Researcher: The target is a DUF1798 family protein from Staphylococcaceae, and the site spans helices and neighbouring loops. The binder is a nanobody.

Target sequence: MQQLLMQLLNDVLKMVEKYETVKSTGEDYDFYVEVVPFTNDIDQQLKKLVTYEQQVTQLQYMNKQKFDLLISNIESLSVECHFKRTSRKLFNEKVKAVQYDLSYIQRNEQFL

Starting binder: EVQLVESGGGLVQPGGSLTLSCAASGFTSSPFFMAWYRQAPGKKRELVAGIFGGGLTYYADSVKGRFTISRDNAKNSVYLQMNSLRAEDTAVYYCAARGRILDLDEEYLYWGQGTLVTVSS

Predicted starting complex, target first:
């Protein structure tokens, strides 16, 4: 689980970079070359994270609802980061929430 | 069971308009991605337009400015408004949908049976 959490945290940073790039250049990403492969890779990692639900939801500040929201937020961000139309406020709020949750799980993994 | 049912196909003259509809059922929550694909005789199936749950849209270059995809979450439906139709738009149009990761495999698209659009004088 530790390696998966590190990879997901790095991928969220890639999402932030992709978003700032599309906002700065105004040039849309190619859907088949850029968006689809990236989102497919993230989705494979999310399928792995789902297998840890029982362990993660044992942590004090995690439950099924918060875990499901974490999965859904990462899934949405992986698409949203490619579009200049994505609201900066909503994007940044999701990124902060995801980074907090992943870091919380990572810091508390020793109690699993 | 997931089901997608298309309607609205037919014969139309060049420059005309049609609206395609697709009703989705069997998803636990709103589909993550819904799309229209088309397949002309002798060609591979191609993505025409897609719409994500948050309202972000994608259009193939060949249809930008002429086609508009929209969704109605209350009716679990997706629509394709096709304007300024051309002979090369003649194809069988397929509705496709992908569920959320928590419900379904994201790489696994569900397909409707298709509705024929013919653009001819």
């Amino acid at each position: 689980m530790q390696q998966l959490l590190m990879q997901l945290l790095n991928d969220v940073l890639k999402m932030v970079e992709k978003y700032e790039t599309v906002k700065s250049t105004g040039e849309d990403y190619d859907f088949y070359v850029e968006v689809v492969p990236f989102t497919n890779d993230i989705d494979q990692q999310l399928k792995k994270l789902v297998t840890y639900e029982q362990q993660v939801t044992q942590l004090q500040y995690m439950n099924k609802q918060k875990f499901d929201l974490l999965i859904s937020n990462i899934e949405s961000l992986s698409v949203e980061c490619h579009f200049k139309r994505t609201s900066r406020k909503l994007f940044n709020e999701k990124v902060k929430a995801v980074q907090y949750d992943l870091s919380y799980i990572q810091r508390n993994e020793q109690f699993l | 069971e997931v089901q997608l049912v298309e309607s609205g196909g037919g014969l139309v003259q060049p420059g005309g308009s049609l609206t395609l509809s697709c009703a989705a059922s069997g998803f636990t929550s709103s589909p993550f991605f819904m799309a229209w694909y088309r397949q002309a005789p002798g060609k591979k199936r191609e993505l025409v337009a897609g719409i994500f749950g948050g309202g972000l849209t994608y259009y193939a270059d060949s249809v930008k400015g002429r086609f508009t995809i929209s969704r109605d979450n209350a009716k679990n439906s997706v629509y394709l408004q096709m304007n300024s139709l051309r002979a090369e738009d003649t194809a069988v149009y397929y509705c496709a949908a992908r569920g959320r990761i928590l419900d379904l495999d994201e790489e696994y698209l569900y397909w409707g049976q298709g509705t024929l659009v013919t653009v001819s004088s």

Modeller: Every structure and effect here comes from computational prediction of the interface, not from measurement. Initially, binder Leu47, Phe52 and Tyr58 gather around target Phe31, while binder Phe32 and Phe52 cover target Val79. The binder's CDR3 loop lies against the helices.

Researcher: How would mutating binder Phe52 to Arg change engagement with the target?

Modeller: It weakens predicted engagement. This CDR2 ring rests against target Phe31 and Val79, and the mutant has no reliable placement. A charged side chain probably suits that hydrophobic patch poorly. Phe52 stays.

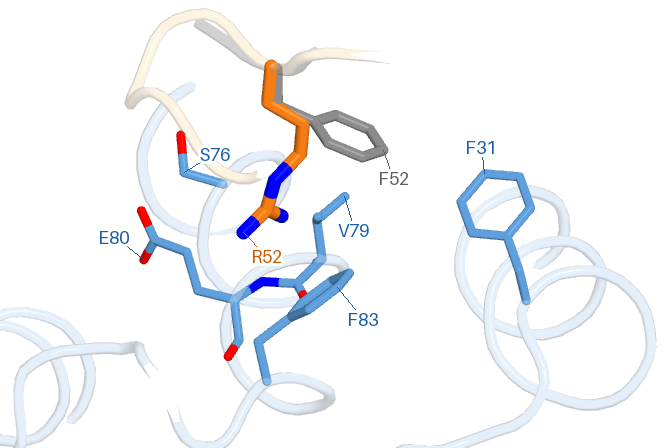
Phe52 to Arg, overlaid on the earlier pose, with the old side chain gray, the new one orange and target residues, including Phe31 and Val79, blue. Dashes in these pictures mark polar contacts in a single prediction; the text follows the consensus of the predictions, so the two can differ.

Researcher: How does Arg100 to Phe with Glu106 to Asp rank against the reference, our best design so far?

Modeller: Below it in predicted binding. In CDR3, Arg100 only grazes target Ser72 and Glu75, and Glu106 grazes target Lys47. Such light contacts do not explain why the mutant's pose becomes uncertain. Neither mutation is kept.

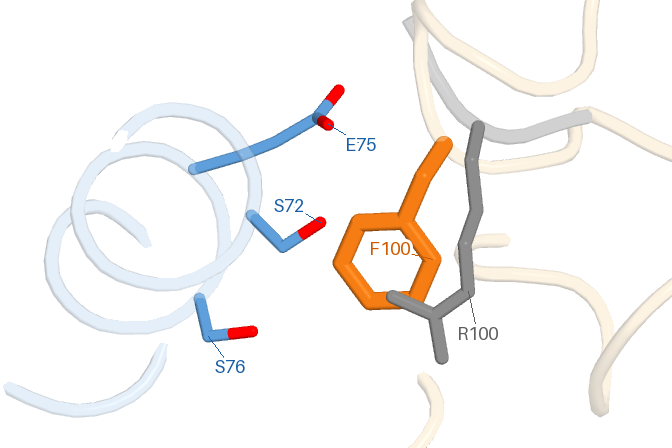
Arg100 to Phe beside target Ser72, Glu75 and Ser76.

Researcher: Is Leu56 to Ile with Arg98 to Lys beneficial or detrimental?

Modeller: Beneficial, as modelled, and this becomes the reference. In CDR2, Ile56 keeps leucine's packing against target Phe83 and Arg85 but not Glu80. In CDR3, Lys98 retains the salt bridge to target Asp43 and gives up the one to Glu75. Binder Glu107 also gains a salt bridge to target Lys47, which may contribute, though neither mutation can be credited alone.

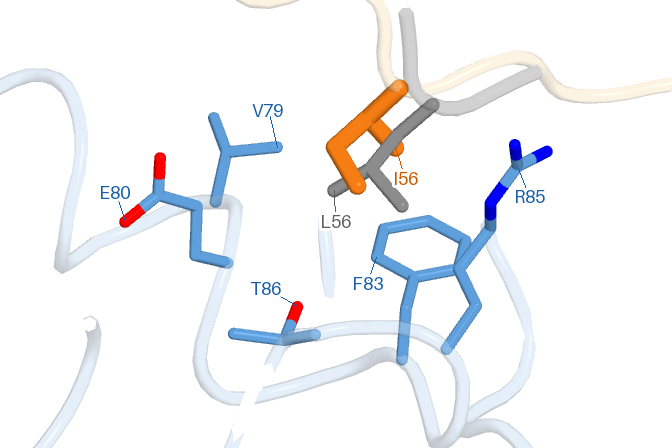
Leu56 to Ile beside target Glu80, Phe83 and Arg85.

Researcher: What would you anticipate from Phe32 to Asp with Tyr58 to Gly?

Modeller: A steep decline in predicted binding, with no dependable pose. Phe32 in CDR1 lies against target Glu75 and Val79, and Tyr58 in CDR2 against target Phe31. Removing both rings probably costs packing, and aspartate may repel that glutamate. The reference stands.

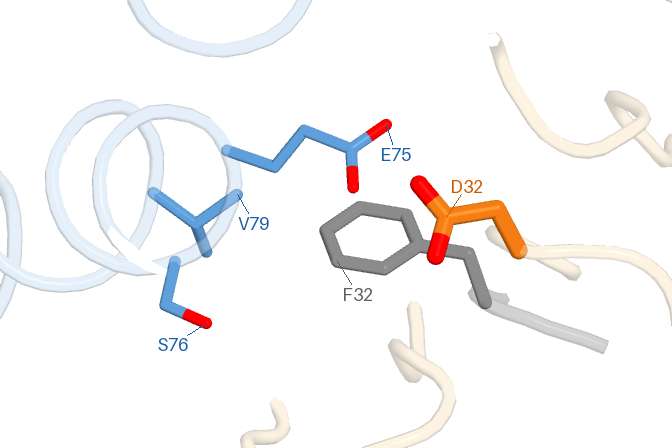
Phe32 to Asp near target Glu75, Ser76 and Val79.

Researcher: Does the mutant with Phe52 to Met and Tyr108 to Trp gain or lose affinity?

Modeller: It is predicted to lose a great deal, so it is dropped. Its placement is unresolved, but flexible methionine may cover target Phe31 and Val79 less well than a ring. Binder Tyr108 has no persistent target contact, although a bulkier residue there could still disturb CDR3.

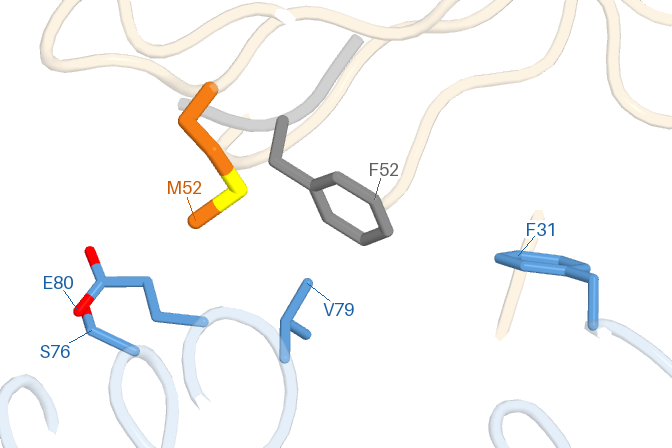
Phe52 to Met near target Phe31 and Val79.

Researcher: What is the net effect of Ile101 to Glu with Leu102 to His?

Modeller: A large loss in computed binding. In CDR3, Ile101 nestles among target Asp43, Leu46, Lys47, Ile71 and Glu75, while Leu102 meets target Asp68 and Ile71. The mutant finds no convincing pose, plausibly because polar groups replace hydrophobic packing and add negative charge among acids. Both mutations are discarded.

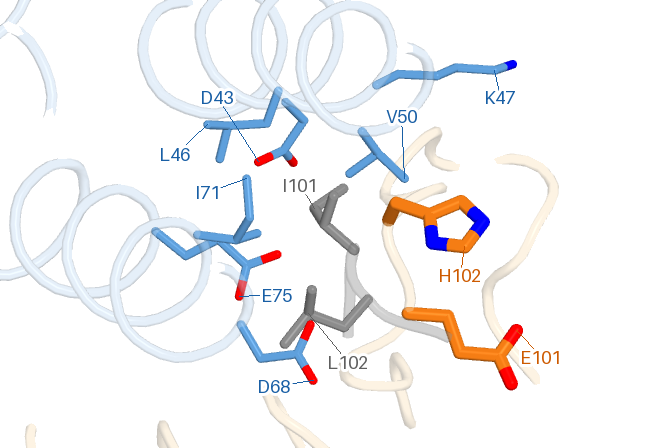
Ile101 to Glu and Leu102 to His among target Asp43, Leu46, Asp68, Ile71 and Glu75.

Researcher: How would Phe52 to Tyr with Leu102 to Ile change engagement?

Modeller: It strengthens predicted engagement, and both carry forward. Tyr52 still touches target Phe31 and Val79, and Ile102 still touches target Asp68 and Ile71. Aromatic and aliphatic character are preserved, perhaps with a better fit, but the unchanged partners do not reveal the source of the gain.

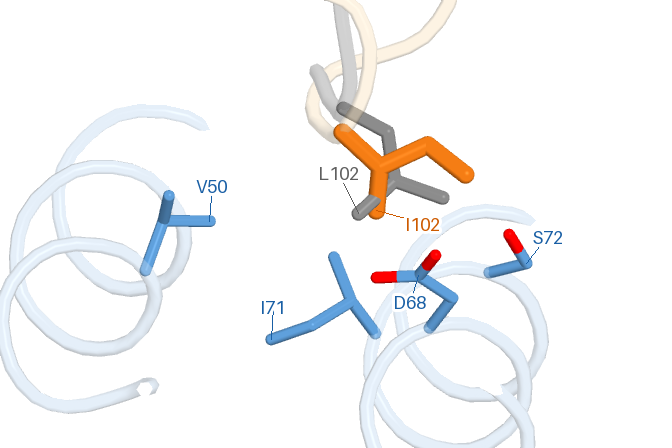
Leu102 to Ile beside target Asp68 and Ile71.

Researcher: Where does Tyr58 to Arg with Ile102 to Val rank?

Modeller: Far below the reference in predicted binding, and without a trustworthy pose. Arginine puts charge where tyrosine meets target Phe31 and Tyr32, while the shorter valine may reach target Asp68 and Ile71 less well. Either could hurt, and neither is kept.

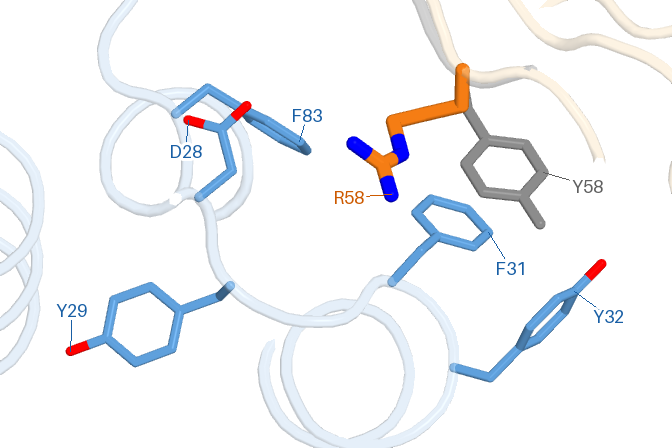
Tyr58 to Arg near target Phe31, Tyr32 and Phe83.

Researcher: Should Gly54 to Asp be regarded as beneficial or detrimental?

Modeller: The prediction is beneficial, making this the reference. The CDR2 glycine has no lasting target contact, and aspartate sits near target Glu80. Like charges would ordinarily repel, so the contacts do not explain this gain.

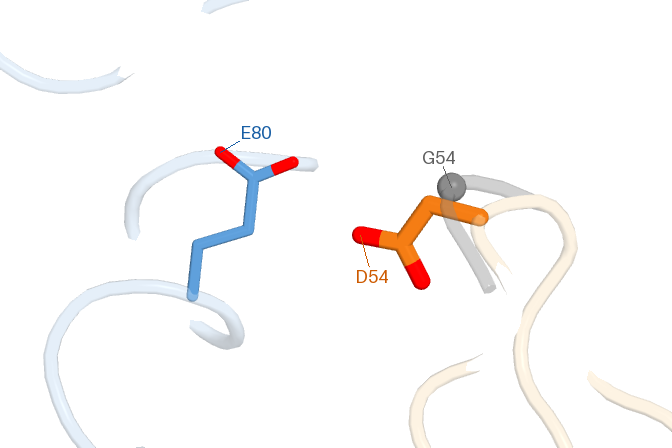
Gly54 to Asp beside target Glu80.

Researcher: What outcome would you expect from Ile102 to Gly?

Modeller: A sharp decline in modelled binding. Glycine removes the side chain that rests on target Asp68 and Ile71, and the binder can no longer be placed with confidence. This single mutation suggests that hydrophobic bulk matters here, though added loop flexibility may contribute. Ile102 stays.

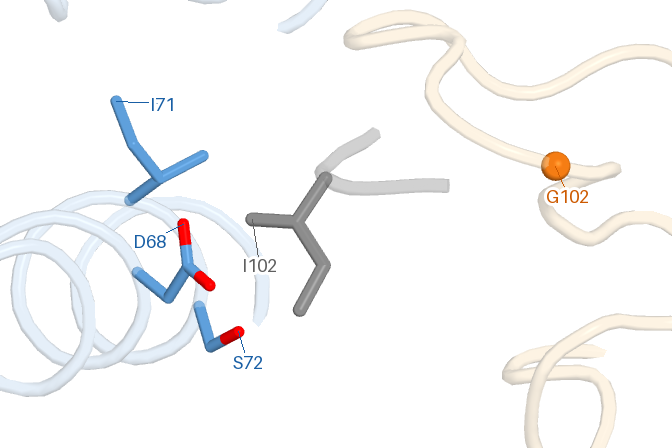
Ile102 to Gly, overlaid on the earlier pose, near target Asp68 and Ile71.

Researcher: Does Tyr58 to Arg alone gain or lose affinity?

Modeller: It loses much of its predicted affinity and is set aside. Tyrosine's packing on target Phe31 gives way to an uncertain pose. Arginine is thus damaging even with binder Ile102 intact, probably because this spot favors a nonpolar surface.

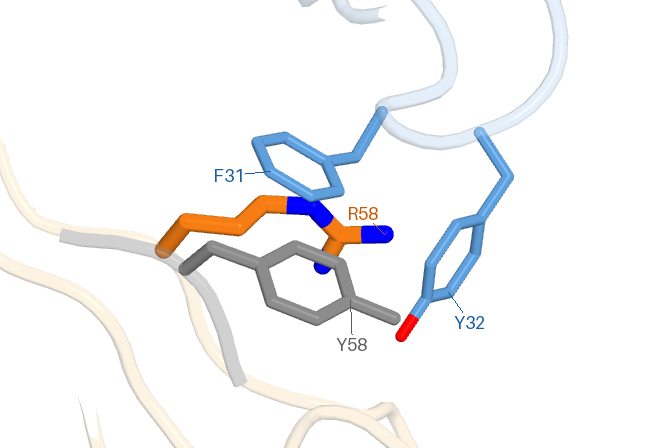
Tyr58 to Arg beside target Phe31 and Tyr32.

Researcher: What is the net effect of Tyr58 to Val?

Modeller: A gain in computed binding, giving a new reference. Valine keeps the contact with target Phe31 and adds Phe83. Binder Phe33 now also reaches target Phe31, and framework Leu47 gains a backbone hydrogen bond with target Tyr32, although binder Leu104 leaves target Val50. A compact hydrophobic residue may let this face settle closer.

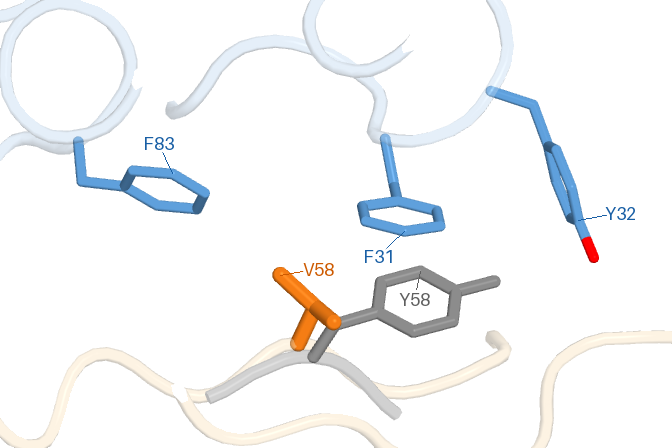
Tyr58 to Val among target Phe31, Tyr32 and Phe83.

Researcher: How would Ile56 to Gly, Lys98 to Arg and Ile102 to Gly together change engagement?

Modeller: They greatly weaken predicted engagement, leaving no clear pose, so the reference holds. The glycines remove side chains touching target Glu80, Phe83 and Arg85, and target Asp68 and Ile71, respectively. Arginine could in principle preserve lysine's salt bridge to target Asp43. Ile102 to Gly is already very harmful alone, so the others' share is unclear.

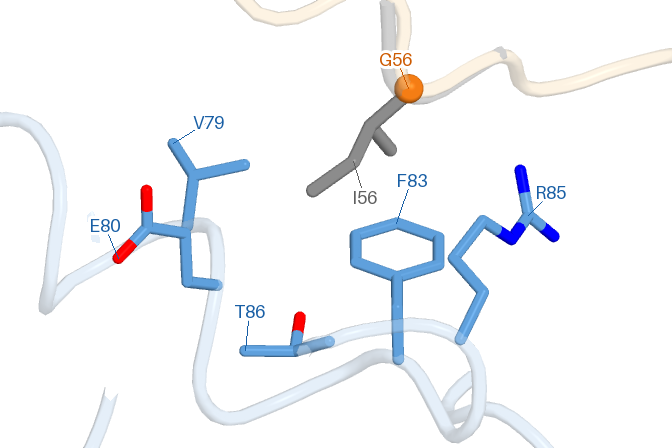
Ile56 to Gly, overlaid on the earlier pose, near target Glu80, Phe83 and Arg85.

Researcher: How does Asp54 to Glu rank?

Modeller: About level with the reference in predicted binding, so Asp54 stays. The longer side chain gains a hydrogen bond to target Ser76 and a salt bridge to target Lys94, while remaining near target Glu80. The cost of shedding water and ordering the side chain may offset those bonds.

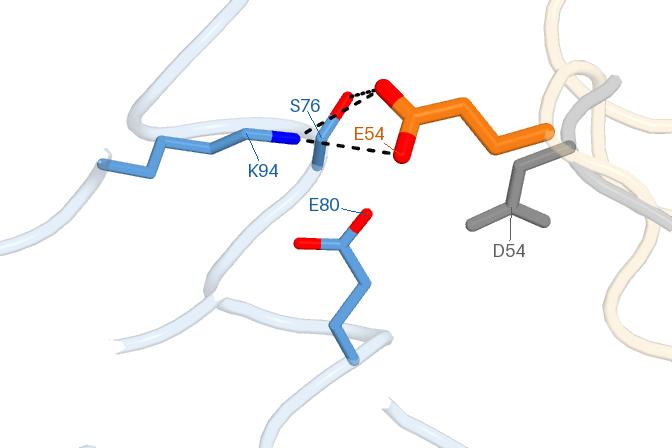
Asp54 to Glu among target Ser76, Glu80 and Lys94.

Researcher: Is combining Asp105 to Thr, Glu106 to Asp and Tyr108 to Ser helpful or harmful?

Modeller: It is predicted to help, and all three carry forward. Among these CDR3 residues, Tyr108 brushes target Asn40, but none holds a steady target contact before or after. Binder Leu104 regains its packing on target Val50, suggesting an indirect effect through loop shape that cannot be assigned to one mutation.

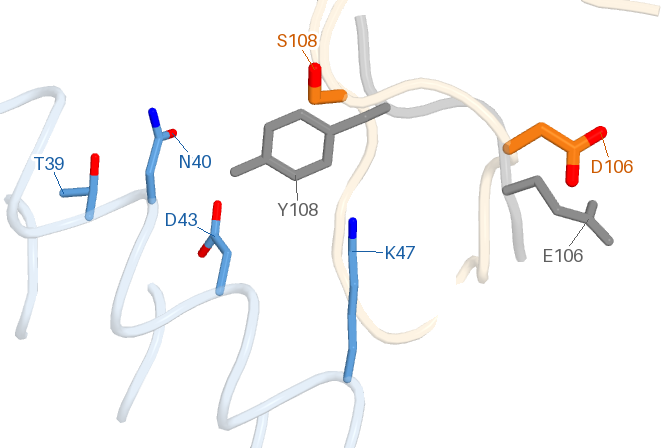
Tyr108 to Ser and Glu106 to Asp, with target Asn40, Asp43 and Lys47.

Researcher: What would you anticipate from Gly55 to Asp with Ile56 to Glu?

Modeller: A large decline in expected binding, with no settled pose. Binder Gly55 makes a backbone hydrogen bond to target Arg85, and Ile56 lies against target Glu80, Phe83 and Arg85. Two more acids beside binder Asp54 may repel that glutamate while sacrificing hydrophobic packing. Neither is kept.

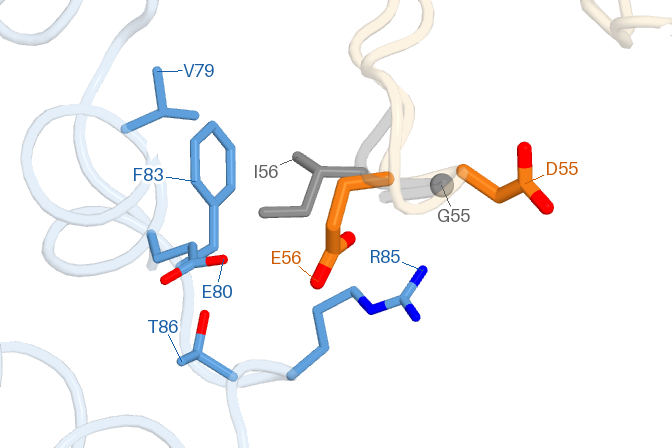
Gly55 to Asp and Ile56 to Glu, overlaid on the earlier pose, near target Glu80, Phe83 and Arg85.

Researcher: Does Tyr52 to Met with Gly99 to Asn gain or lose affinity?

Modeller: It loses predicted affinity heavily and is dropped. Methionine, like tyrosine, touches target Val79, and asparagine, like glycine, only skims target Glu75. However, binder Arg100 loses a hydrogen bond to target Ser72, and binder Leu104 loses target Val50. Replacing glycine may reshape CDR3, or the missing ring may matter; the two effects are not separated.

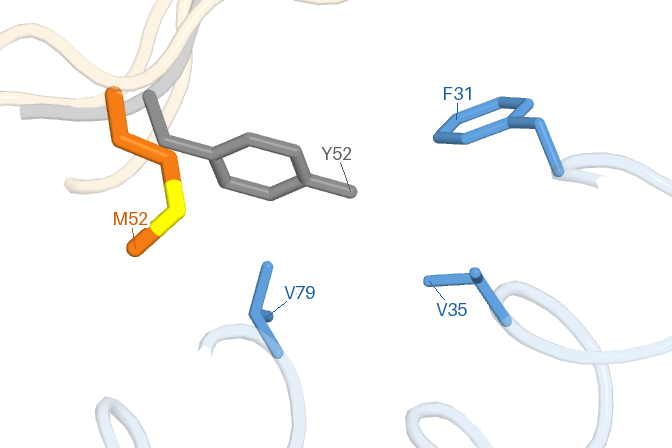
Tyr52 to Met near target Phe31, Val35 and Val79.

Researcher: Which design is best overall?

Modeller: The one carrying Tyr52, Asp54, Ile56, Val58, Lys98, Ile102, Thr105, Asp106 and Ser108. Its predicted binding is far better than the starting design's, and its interface is confidently modelled.

Final binder: EVQLVESGGGLVQPGGSLTLSCAASGFTSSPFFMAWYRQAPGKKRELVAGIYGDGITVYADSVKGRFTISRDNAKNSVYLQMNSLRAEDTAVYYCAAKGRIIDLTDESLYWGQGTLVTVSS

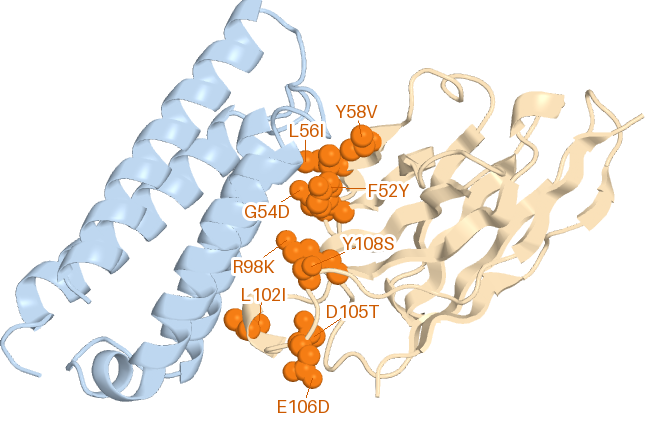
The final complex, with the target pale blue, the binder pale orange and side chains that differ from the start as orange spheres.

Researcher: What does this target want from a binder?

Modeller: The predictions favor hydrophobic packing across the site. Binder Phe33, Leu47 and a compact Val58 surround target Phe31, while binder Ile56 and Val58 meet target Phe83. Aromatic rings at binder positions 32 and 52 cover target Val79. In CDR3, aliphatic Ile101, Ile102 and Leu104 cover the patch formed by target Leu46, Val50 and Ile71.

Polar contacts accompany that packing: binder Lys98 pairs with target Asp43, binder Arg100 bonds to target Ser72, and the binder's Gly55 backbone bonds to target Arg85. Either acid suits binder position 54.

The predictions argue against arginine at binder position 52 or 58 and glycine at 102. Less directly, since these come only alongside other mutations, they also disfavor acids at 32, 55, 56 and 101, and methionine at 52.